# Tuning a minibinder against a DUF4178 protein

The target was a DUF4178 domain-containing protein from Flavobacteriaceae. Its binding site lay across beta strands and neighboring loops, where many acidic side chains sat among aromatic and aliphatic ones.

Target sequence: MFGKKEIFKLDKLKEGFTFKLKKAIWRISEIAEYDWNGDGRSIEYILKSEKSEEAFLEVEVLKGDYEIYFSKAISLDDYILRDAINTEEVIVFNDQFFLEEHYKGAYKNLTNRGSWENLKSYMFYNKSDDVLTIEDWGDGKYEVFYGEEIKTKSIKKITPN

Starting minibinder, 63 residues: MARRLFLSDISGPELAPILTRVLTRRFGVPRRDLGTHQERRRAVRRLPRADRLEVYERVAREA

Here is the predicted structure of the unmutated complex.
Amino acid sequence: MFGKKEIFKLDKLKEGFTFKLKKAIWRISEIAEYDWNGDGRSIEYILKSEKSEEAFLEVEVLKGDYEIYFSKAISLDDYILRDAINTEEVIVFNDQFFLEEHYKGAYKNLTNRGSWENLKSYMFYNKSDDVLTIEDWGDGKYEVFYGEEIKTKSIKKITPN
Amino acid sequence: MARRLFLSDISGPELAPILTRVLTRRFGVPRRDLGTHQERRRAVRRLPRADRLEVYERVAREA
Repeated sequence: MFGKKEIFKLDKLKEGFTFKLKKAIWRISEIAEYDWNGDGRSIEYILKSEKSEEAFLEVEVLKGDYEIYFSKAISLDDYILRDAINTEEVIVFNDQFFLEEHYKGAYKNLTNRGSWENLKSYMFYNKSDDVLTIEDWGDGKYEVFYGEEIKTKSIKKITPN
Repeated sequence: MARRLFLSDISGPELAPILTRVLTRRFGVPRRDLGTHQERRRAVRRLPRADRLEVYERVAREA
């Protein structure tokens, strides 16, 4: 109880680190960065569970605090995604989502030393503040994520590689 | 129909004076927490959804 514990800054984790979240152990496999051209920057951890599930942890640092989102990729037909962007709403899992935020920016995979690639991001919220994020990479390429904001205290037992 | 305002639109410098006034007077958010784009965005994100919708409506009316 009174032993020293190493304190980790959530925006400074490294590949191979593990942590407990949502009753699973997640390993950071890749690290990436979003840059929204003055609208913010965030770090993304690409996670693999002990059962090889993939998830994503996005961390934005504000003075004295963090905003943290945990999400998983989902698959929706492209016409649904285009319609959602145009009409600013979408039904997913029998629940209504409404567009509240959109950004233009770039993404770089730091682990793979990739280049900055441009995208647009559209964030939709339902009545429970679940977040549906549609990423438009151009040329008809989309990625879609379903997630939620989590509290810093939900991330436990951060362990270096 | 007129373009709907989004959180990404209102948290920036152009609409910051209006958003700050709405957040302080209607929702009691201290001005010291609203100094940057990111701080204004966070303040709105933390409101219950119904309140966020009211913020968007009020800012749109004054813009």

At the start, the binder's L7 hydrogen-bonded backbone to backbone with target E100, while helices 3 and 4 presented arginines to the acidic surface. Each mutant was made from the best design so far, the incumbent. Every structure and outcome here was computed, not measured in a lab.

## 1. R49->M/L53->M

Predicted binding strength for R49->M/L53->M seemed higher than for the starting design. In helix 4, R49 had rested against target F98, whereas M49 also reached Y125, N126 and K127. M53 packed on target E100, where L53 had made no lasting contact. Flexible, nonpolar methionines plausibly fitted this surface more closely, though binder R41 also shifted its salt bridging from target E60 to E67 and E101. Both mutations were carried forward.

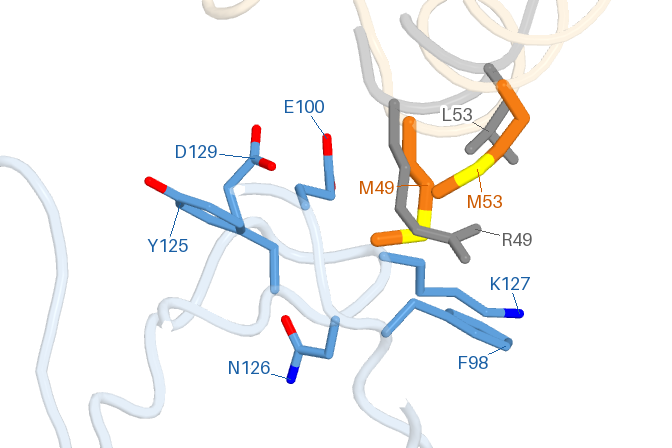
R49->M/L53->M near target F98, E100 and Y125, with old side chains gray, new ones orange and target residues blue. Throughout, dashed lines are the polar contacts of just the one model drawn; the text follows the consensus of the predictions, so the two can differ.

## 2. F6->S/M49->R/Y56->F

The likely effect of F6->S/M49->R/Y56->F was weaker predicted binding. In the binder's opening loop, F6 had packed on target E88, L99, E100 and H102, but serine only hydrogen-bonded to H102. R49 traded packing on target F98 and Y125 for a salt bridge with E100, and F56 lacked the hydroxyl that had bonded to E100. These losses probably outweighed the new polar contacts, and the incumbent stayed.

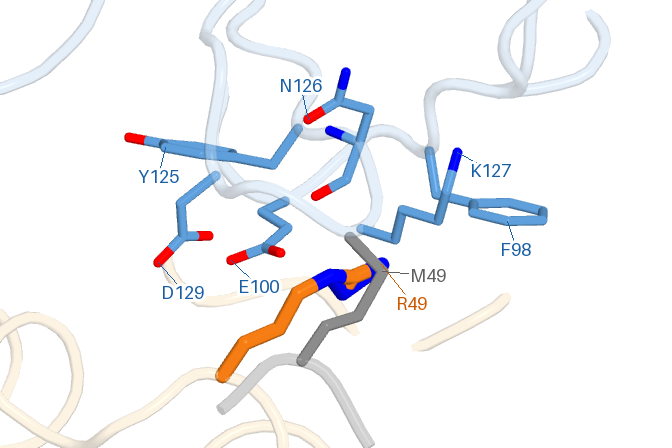
M49->R beside target F98, E100, N126 and K127.

## 3. L7->V/E39->D/R41->Q

Honestly, the L7->V/E39->D/R41->Q mutant looked like a big step backward in the prediction, with no reliable placement on the target. R41 in helix 3 had paired with target E67 and E101 and hydrogen-bonded to Y103, while E39 only grazed target K63. Losing the arginine's charge was a likely cause, although valine may also have disturbed L7's fit against target E101.

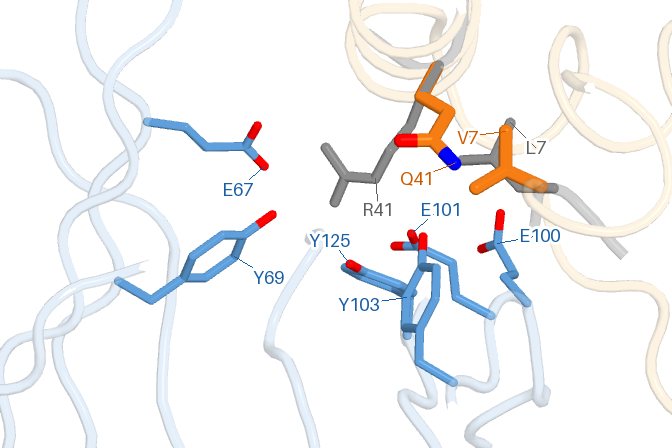
R41->Q and L7->V laid onto the incumbent's pose, near target E67, E101 and Y103.

## 4. F6->R/R45->Q

Following F6->R/R45->Q, the binder was predicted to bind much more weakly, and no convincing complex emerged. In the incumbent, helix 3's R45 lay against target Y125 and formed salt bridges with D129 and E149. Shorter, neutral glutamine could not supply that charge, and the loop lost its aromatic ring at the same time.

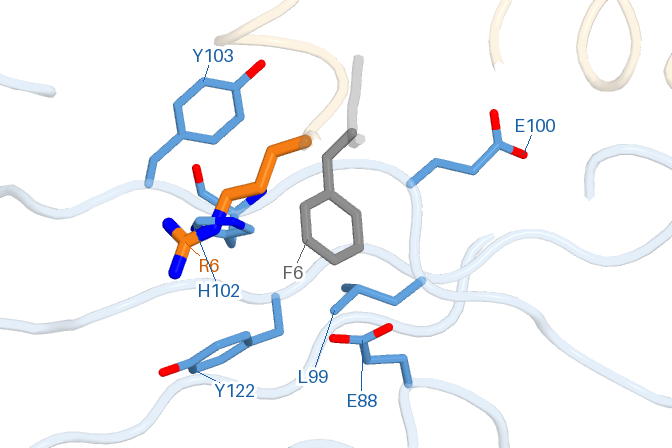
F6->R laid onto the incumbent's pose, near target E88, L99 and H102.

## 5. F6->R/L7->I/V55->L

Modelled binding under F6->R/L7->I/V55->L was impaired. R6 gained a salt bridge with target E88, I7 kept the backbone bond to target E100, and position 55 stayed off the interface. However, binder R4 lost its bond to the backbone of target L99, and S8 slipped off target E101, suggesting a less snug N-terminal segment. Since R6 could dock here, R45->Q probably contributed to the previous collapse.

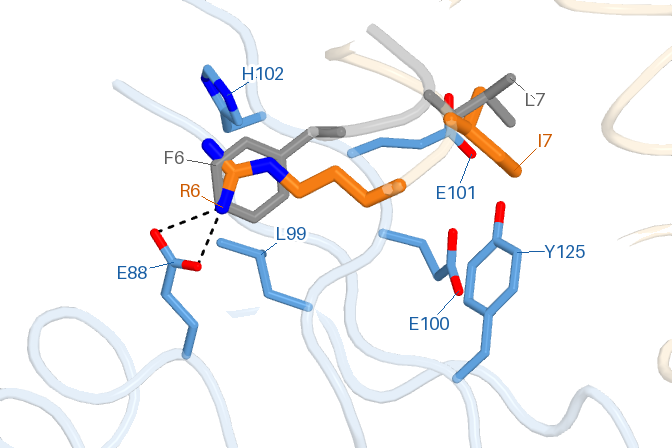
F6->R and L7->I beside target E88, L99, E100 and E101.

## 6. R4->G/R52->L

The computed binding outcome for R4->G/R52->L, compared with the incumbent, was a heavy loss. The binder's position became uncertain. R4 had tied the opening loop to target E88 and L99, and R52 had linked helix 4 to target E100 and D129. Removing positive charges that faced carboxylates probably loosened both regions.

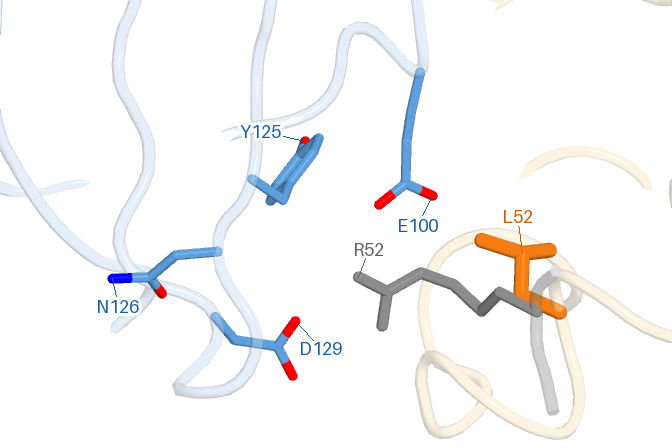
R52->L overlaid on the incumbent's pose, near target E100 and D129.

## 7. Q38->R/M49->R

Predicted binding strength for Q38->R/M49->R seemed level with the incumbent. In helix 3, R38 replaced a hydrogen bond to target E60 with a salt bridge and reached D39 and Y103. R49 paired with target E100 and D129 but left F98 and Y125, while M53 came off target E100. Added charge pairing apparently just offset lost packing, and neither mutation was kept.

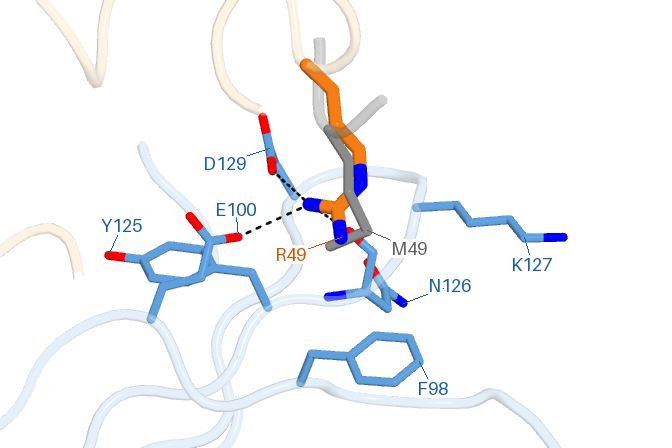
M49->R among target F98, E100, K127 and D129.

## 8. F6->A/R52->N

The expected effect of F6->A/R52->N was much weaker binding, with no trustworthy bound structure. Alanine was presumably too small to cover the patch around target L99, and asparagine could not reproduce R52's salt bridges with target E100 and D129. Either loss could have dominated.

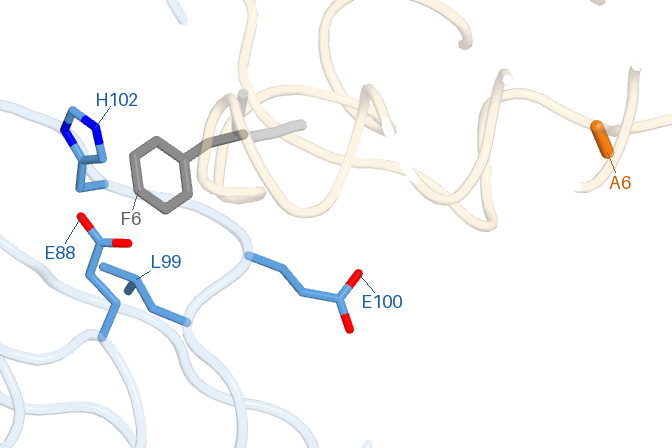
F6->A overlaid on the incumbent's pose, near target E88, L99, E100 and H102.

## 9. F6->L/R25->E

Honestly, the F6->L/R25->E mutant looked like an improvement in predicted binding. L6 retained packing on target L99 and E100 but gave up E88 and H102. Position 25, in helix 2, had no stable target contact before or after. The contacts did not explain the gain, though they showed that position 6 could do without a ring. This mutant became the incumbent.

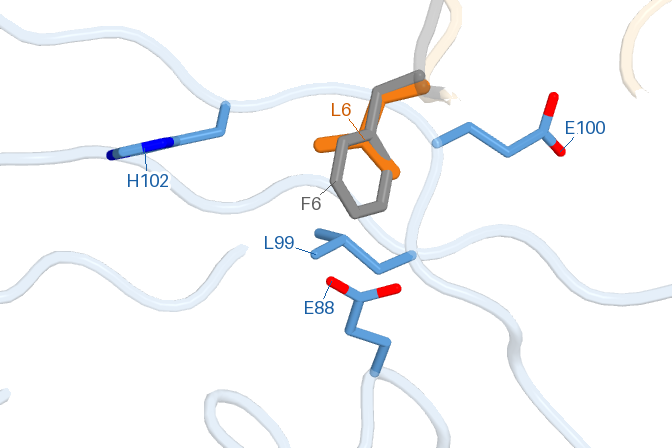
F6->L beside target E88, L99, E100 and H102.

## 10. R4->Q/L6->F/S8->T

Following R4->Q/L6->F/S8->T, the binder was expected to bind more weakly. Q4 still bonded to the backbone of target L99 but lost its hold on E88. F6 recovered its earlier contacts, while T8 in helix 1 touched target Y103 without serine's links to E101 and H102. The missing charge at position 4 was one plausible cause, but no mutation was isolated.

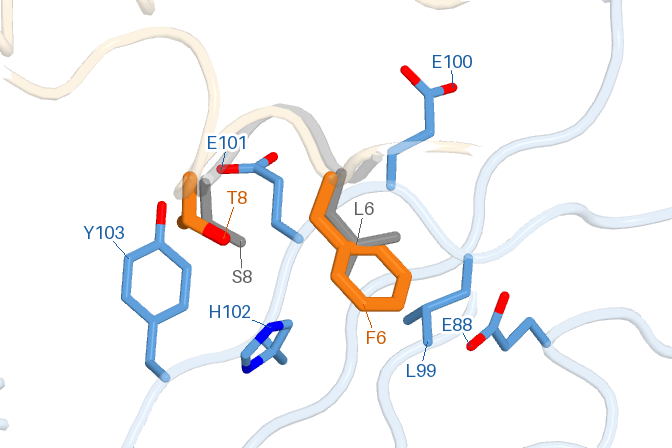
L6->F and S8->T near target L99, E101, H102 and Y103.

## 11. R45->F/M49->L

Predicted binding under R45->F/M49->L was severely impaired. F45 still lay against target Y125 but could not form salt bridges with D129 and E149. L49 lost methionine's whole patch of target F98, Y125, N126 and K127. Hydrophobicity alone seemed insufficient: position 45 probably needed charge, and position 49 a long, unbranched reach.

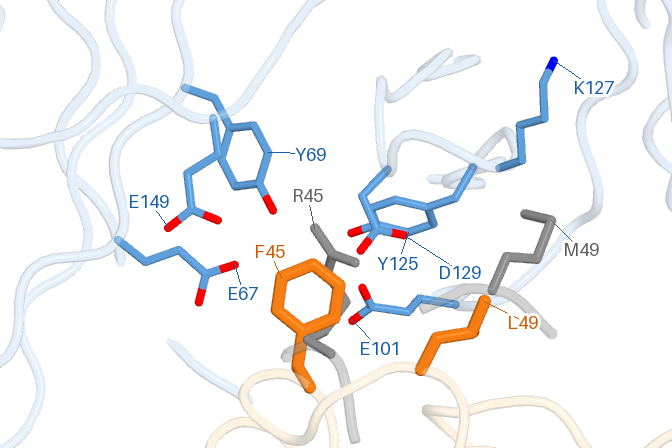
R45->F/M49->L near target Y125, K127, D129 and E149.

## 12. L7->Y/S8->D/R45->Q

Against the incumbent, the computed binding outcome for L7->Y/S8->D/R45->Q was a large loss. No dependable pose was found. Beyond removing R45's charge, this mutant put a bulky ring and a carboxylate where L7 and S8 had packed on target E101, so crowding and repulsion may have added to the damage.

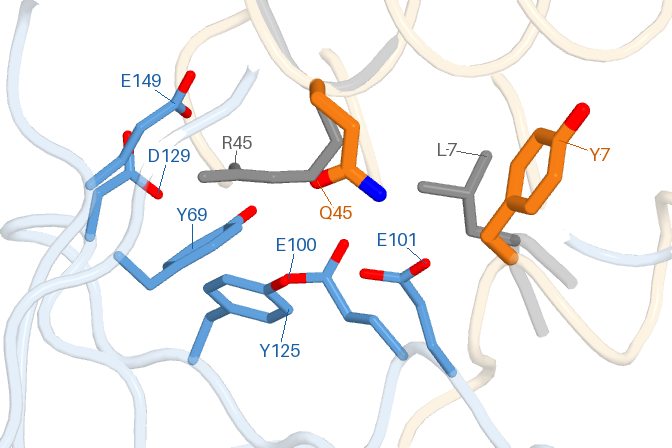
R45->Q and L7->Y laid onto the incumbent's pose, near target E101, Y125, D129 and E149.

## 13. L7->I/T24->V

Modelled binding strength for L7->I/T24->V seemed lower than for the incumbent. Position 24 in helix 2 stayed off the interface, and I7 preserved the backbone bond to target E100. Yet R4 lost its salt bridge with target E88, and S8 left target E101, as in mutant 5. Isoleucine's branch next to the backbone may have nudged its neighbors out of place.

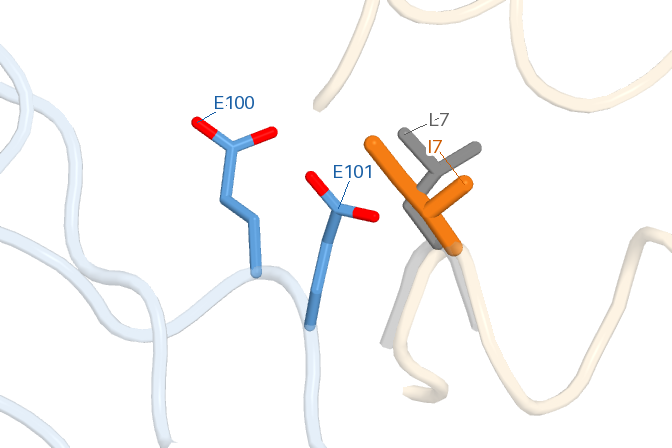
L7->I against target E100 and E101.

## 14. L7->Q/R45->Y

The likely effect of L7->Q/R45->Y was far weaker predicted binding, and the binder could not be placed with confidence. Glutamine made the side chain facing target E101 polar, while tyrosine offered no positive charge to target D129 and E149. Every replacement of R45 had now accompanied a steep drop, though always alongside other mutations.

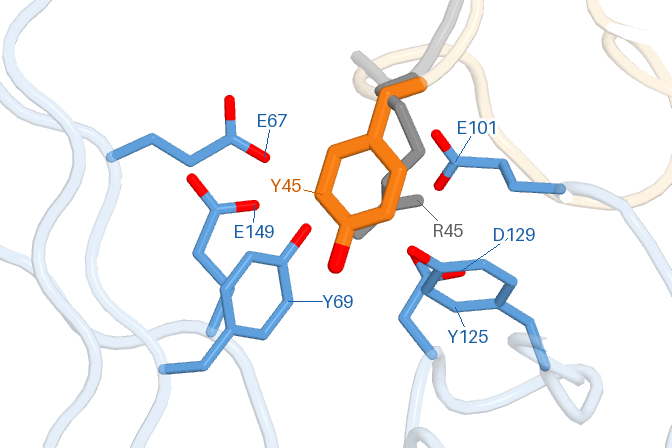
R45->Y overlaid on the incumbent's pose, near target Y125, D129 and E149.

## 15. L7->I/R42->K/R46->Q

Honestly, the L7->I/R42->K/R46->Q mutant looked like a step backward for modelled binding. In helix 3, R42 had packed on target L62 and paired with D65, but the shorter lysine only brushed them. Position 46 had no steady partner either way. I7 again coincided with lost contacts at binder R4 and S8, so lysine could not take all the blame.

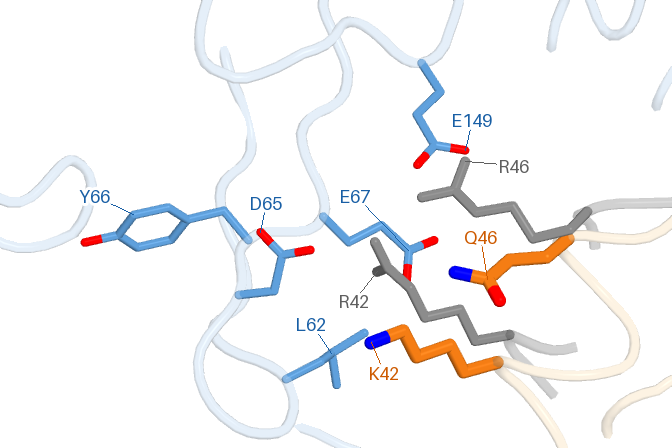
R42->K and R46->Q near target L62, D65 and E67.

## 16. S8->T/T20->I/R46->A

Following S8->T/T20->I/R46->A, the binder was predicted to bind more strongly. Unlike in mutant 10, T8 kept serine's packing on target E101 and Y103 and its bond to the H102 backbone. Positions 20 and 46 made no lasting target contact, leaving the gain unexplained at the interface. Helix-friendly alanine or better internal packing may have steadied the binder. All three mutations were carried forward.

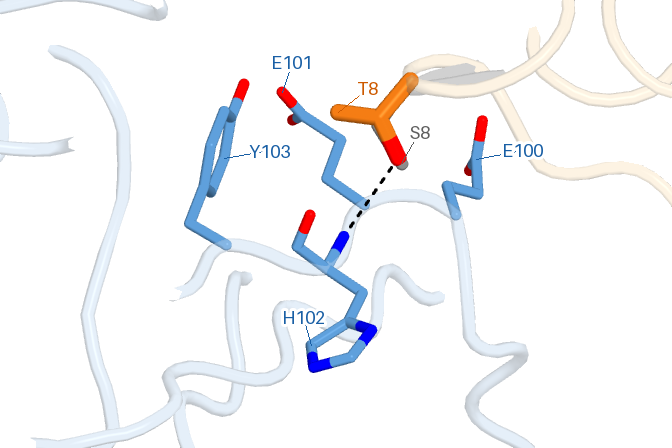
S8->T beside target E101, H102 and Y103.

## 17. E14->P/Q38->K/M49->A

Computed binding under E14->P/Q38->K/M49->A was sharply impaired. K38 formed a salt bridge with target E60, but A49 retained only K127 from methionine's target patch. R41 also lost its pairing with target E67 and E101, as did R45 with target D129. Shortening residue 49 may have let the helices shift, although K38 or P14, in a loop off the interface, could have contributed.

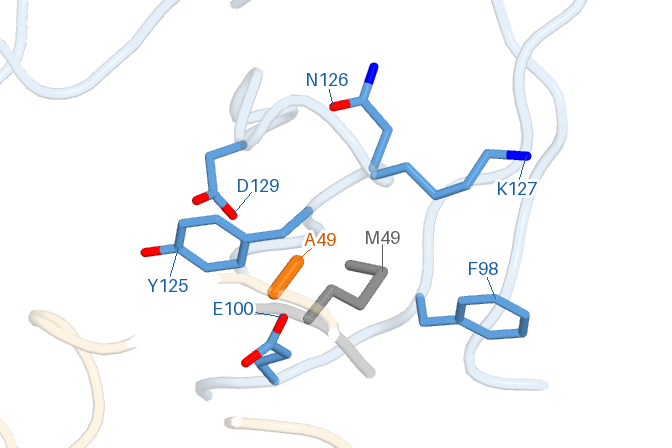
M49->A near target F98, Y125, N126 and K127.

## 18. M1->E/Q38->K/M49->A

The predicted binding outcome for M1->E/Q38->K/M49->A, relative to the incumbent, was a major loss, with no well-defined complex. M1 had made no steady contact, whereas Q38 had bonded to target E60 and M49 had covered the patch around target F98. A second steep drop with Q38->K/M49->A implicated that pair without separating its members.

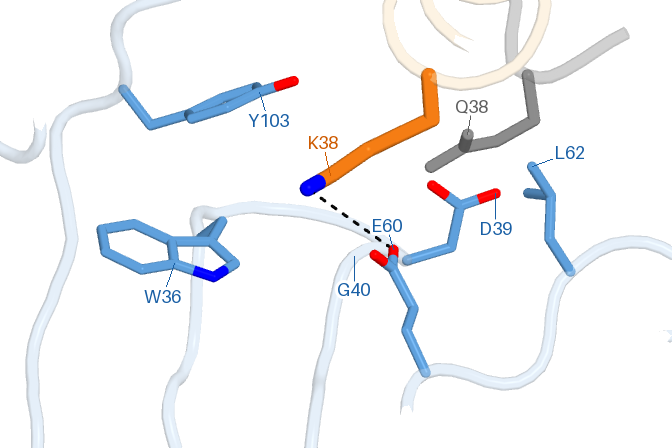
Q38->K near target D39, E60, L62 and Y103.

## What this target wants from a binder

The best design was mutant 16, whose predicted binding was far better than the start's, with a confidently modelled interface. It carried F6->L/S8->T/T20->I/R25->E/R46->A/R49->M/L53->M.

Final sequence: MARRLLLTDISGPELAPILIRVLTERFGVPRRDLGTHQERRRAVRALPMADRMEVYERVAREA

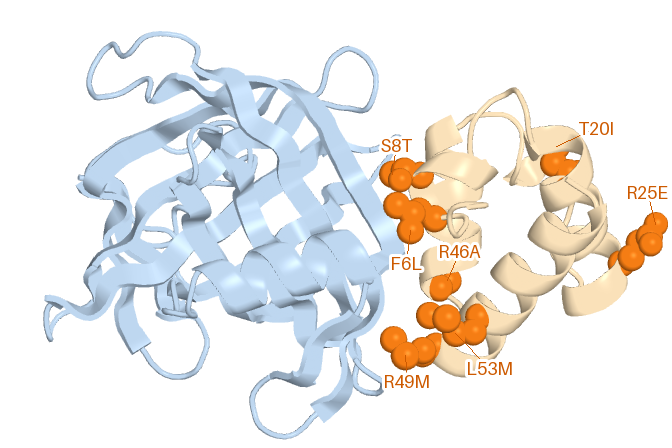
The final complex, with the target pale blue, the binder pale orange and side chains that differ from the start as orange spheres.

The predictions favored arginines facing the target's carboxylates: binder R4 at E88, R41 at E67 and E101, R42 at E67 and E149, R45 at D129 and E149, and R52 at E100 and D129. Extra positive charge was no automatic benefit, and neutral Q38 sufficed opposite target E60.

They also favored a close fit along target strand residues 99 to 103, with leucines at binder positions 6 and 7 and a small hydroxyl side chain at 8. On helix 4, they preferred long, flexible M49 across target F98, Y125, N126 and K127, with M53 packing alongside and Y56 hydrogen-bonding to target E100.

The changes to avoid, by these predictions, were replacing those arginines, swapping out L7, putting a tiny or charged residue at 6, and shortening residue 49. Because mutations always came in groups, each preference remained an inference from combinations.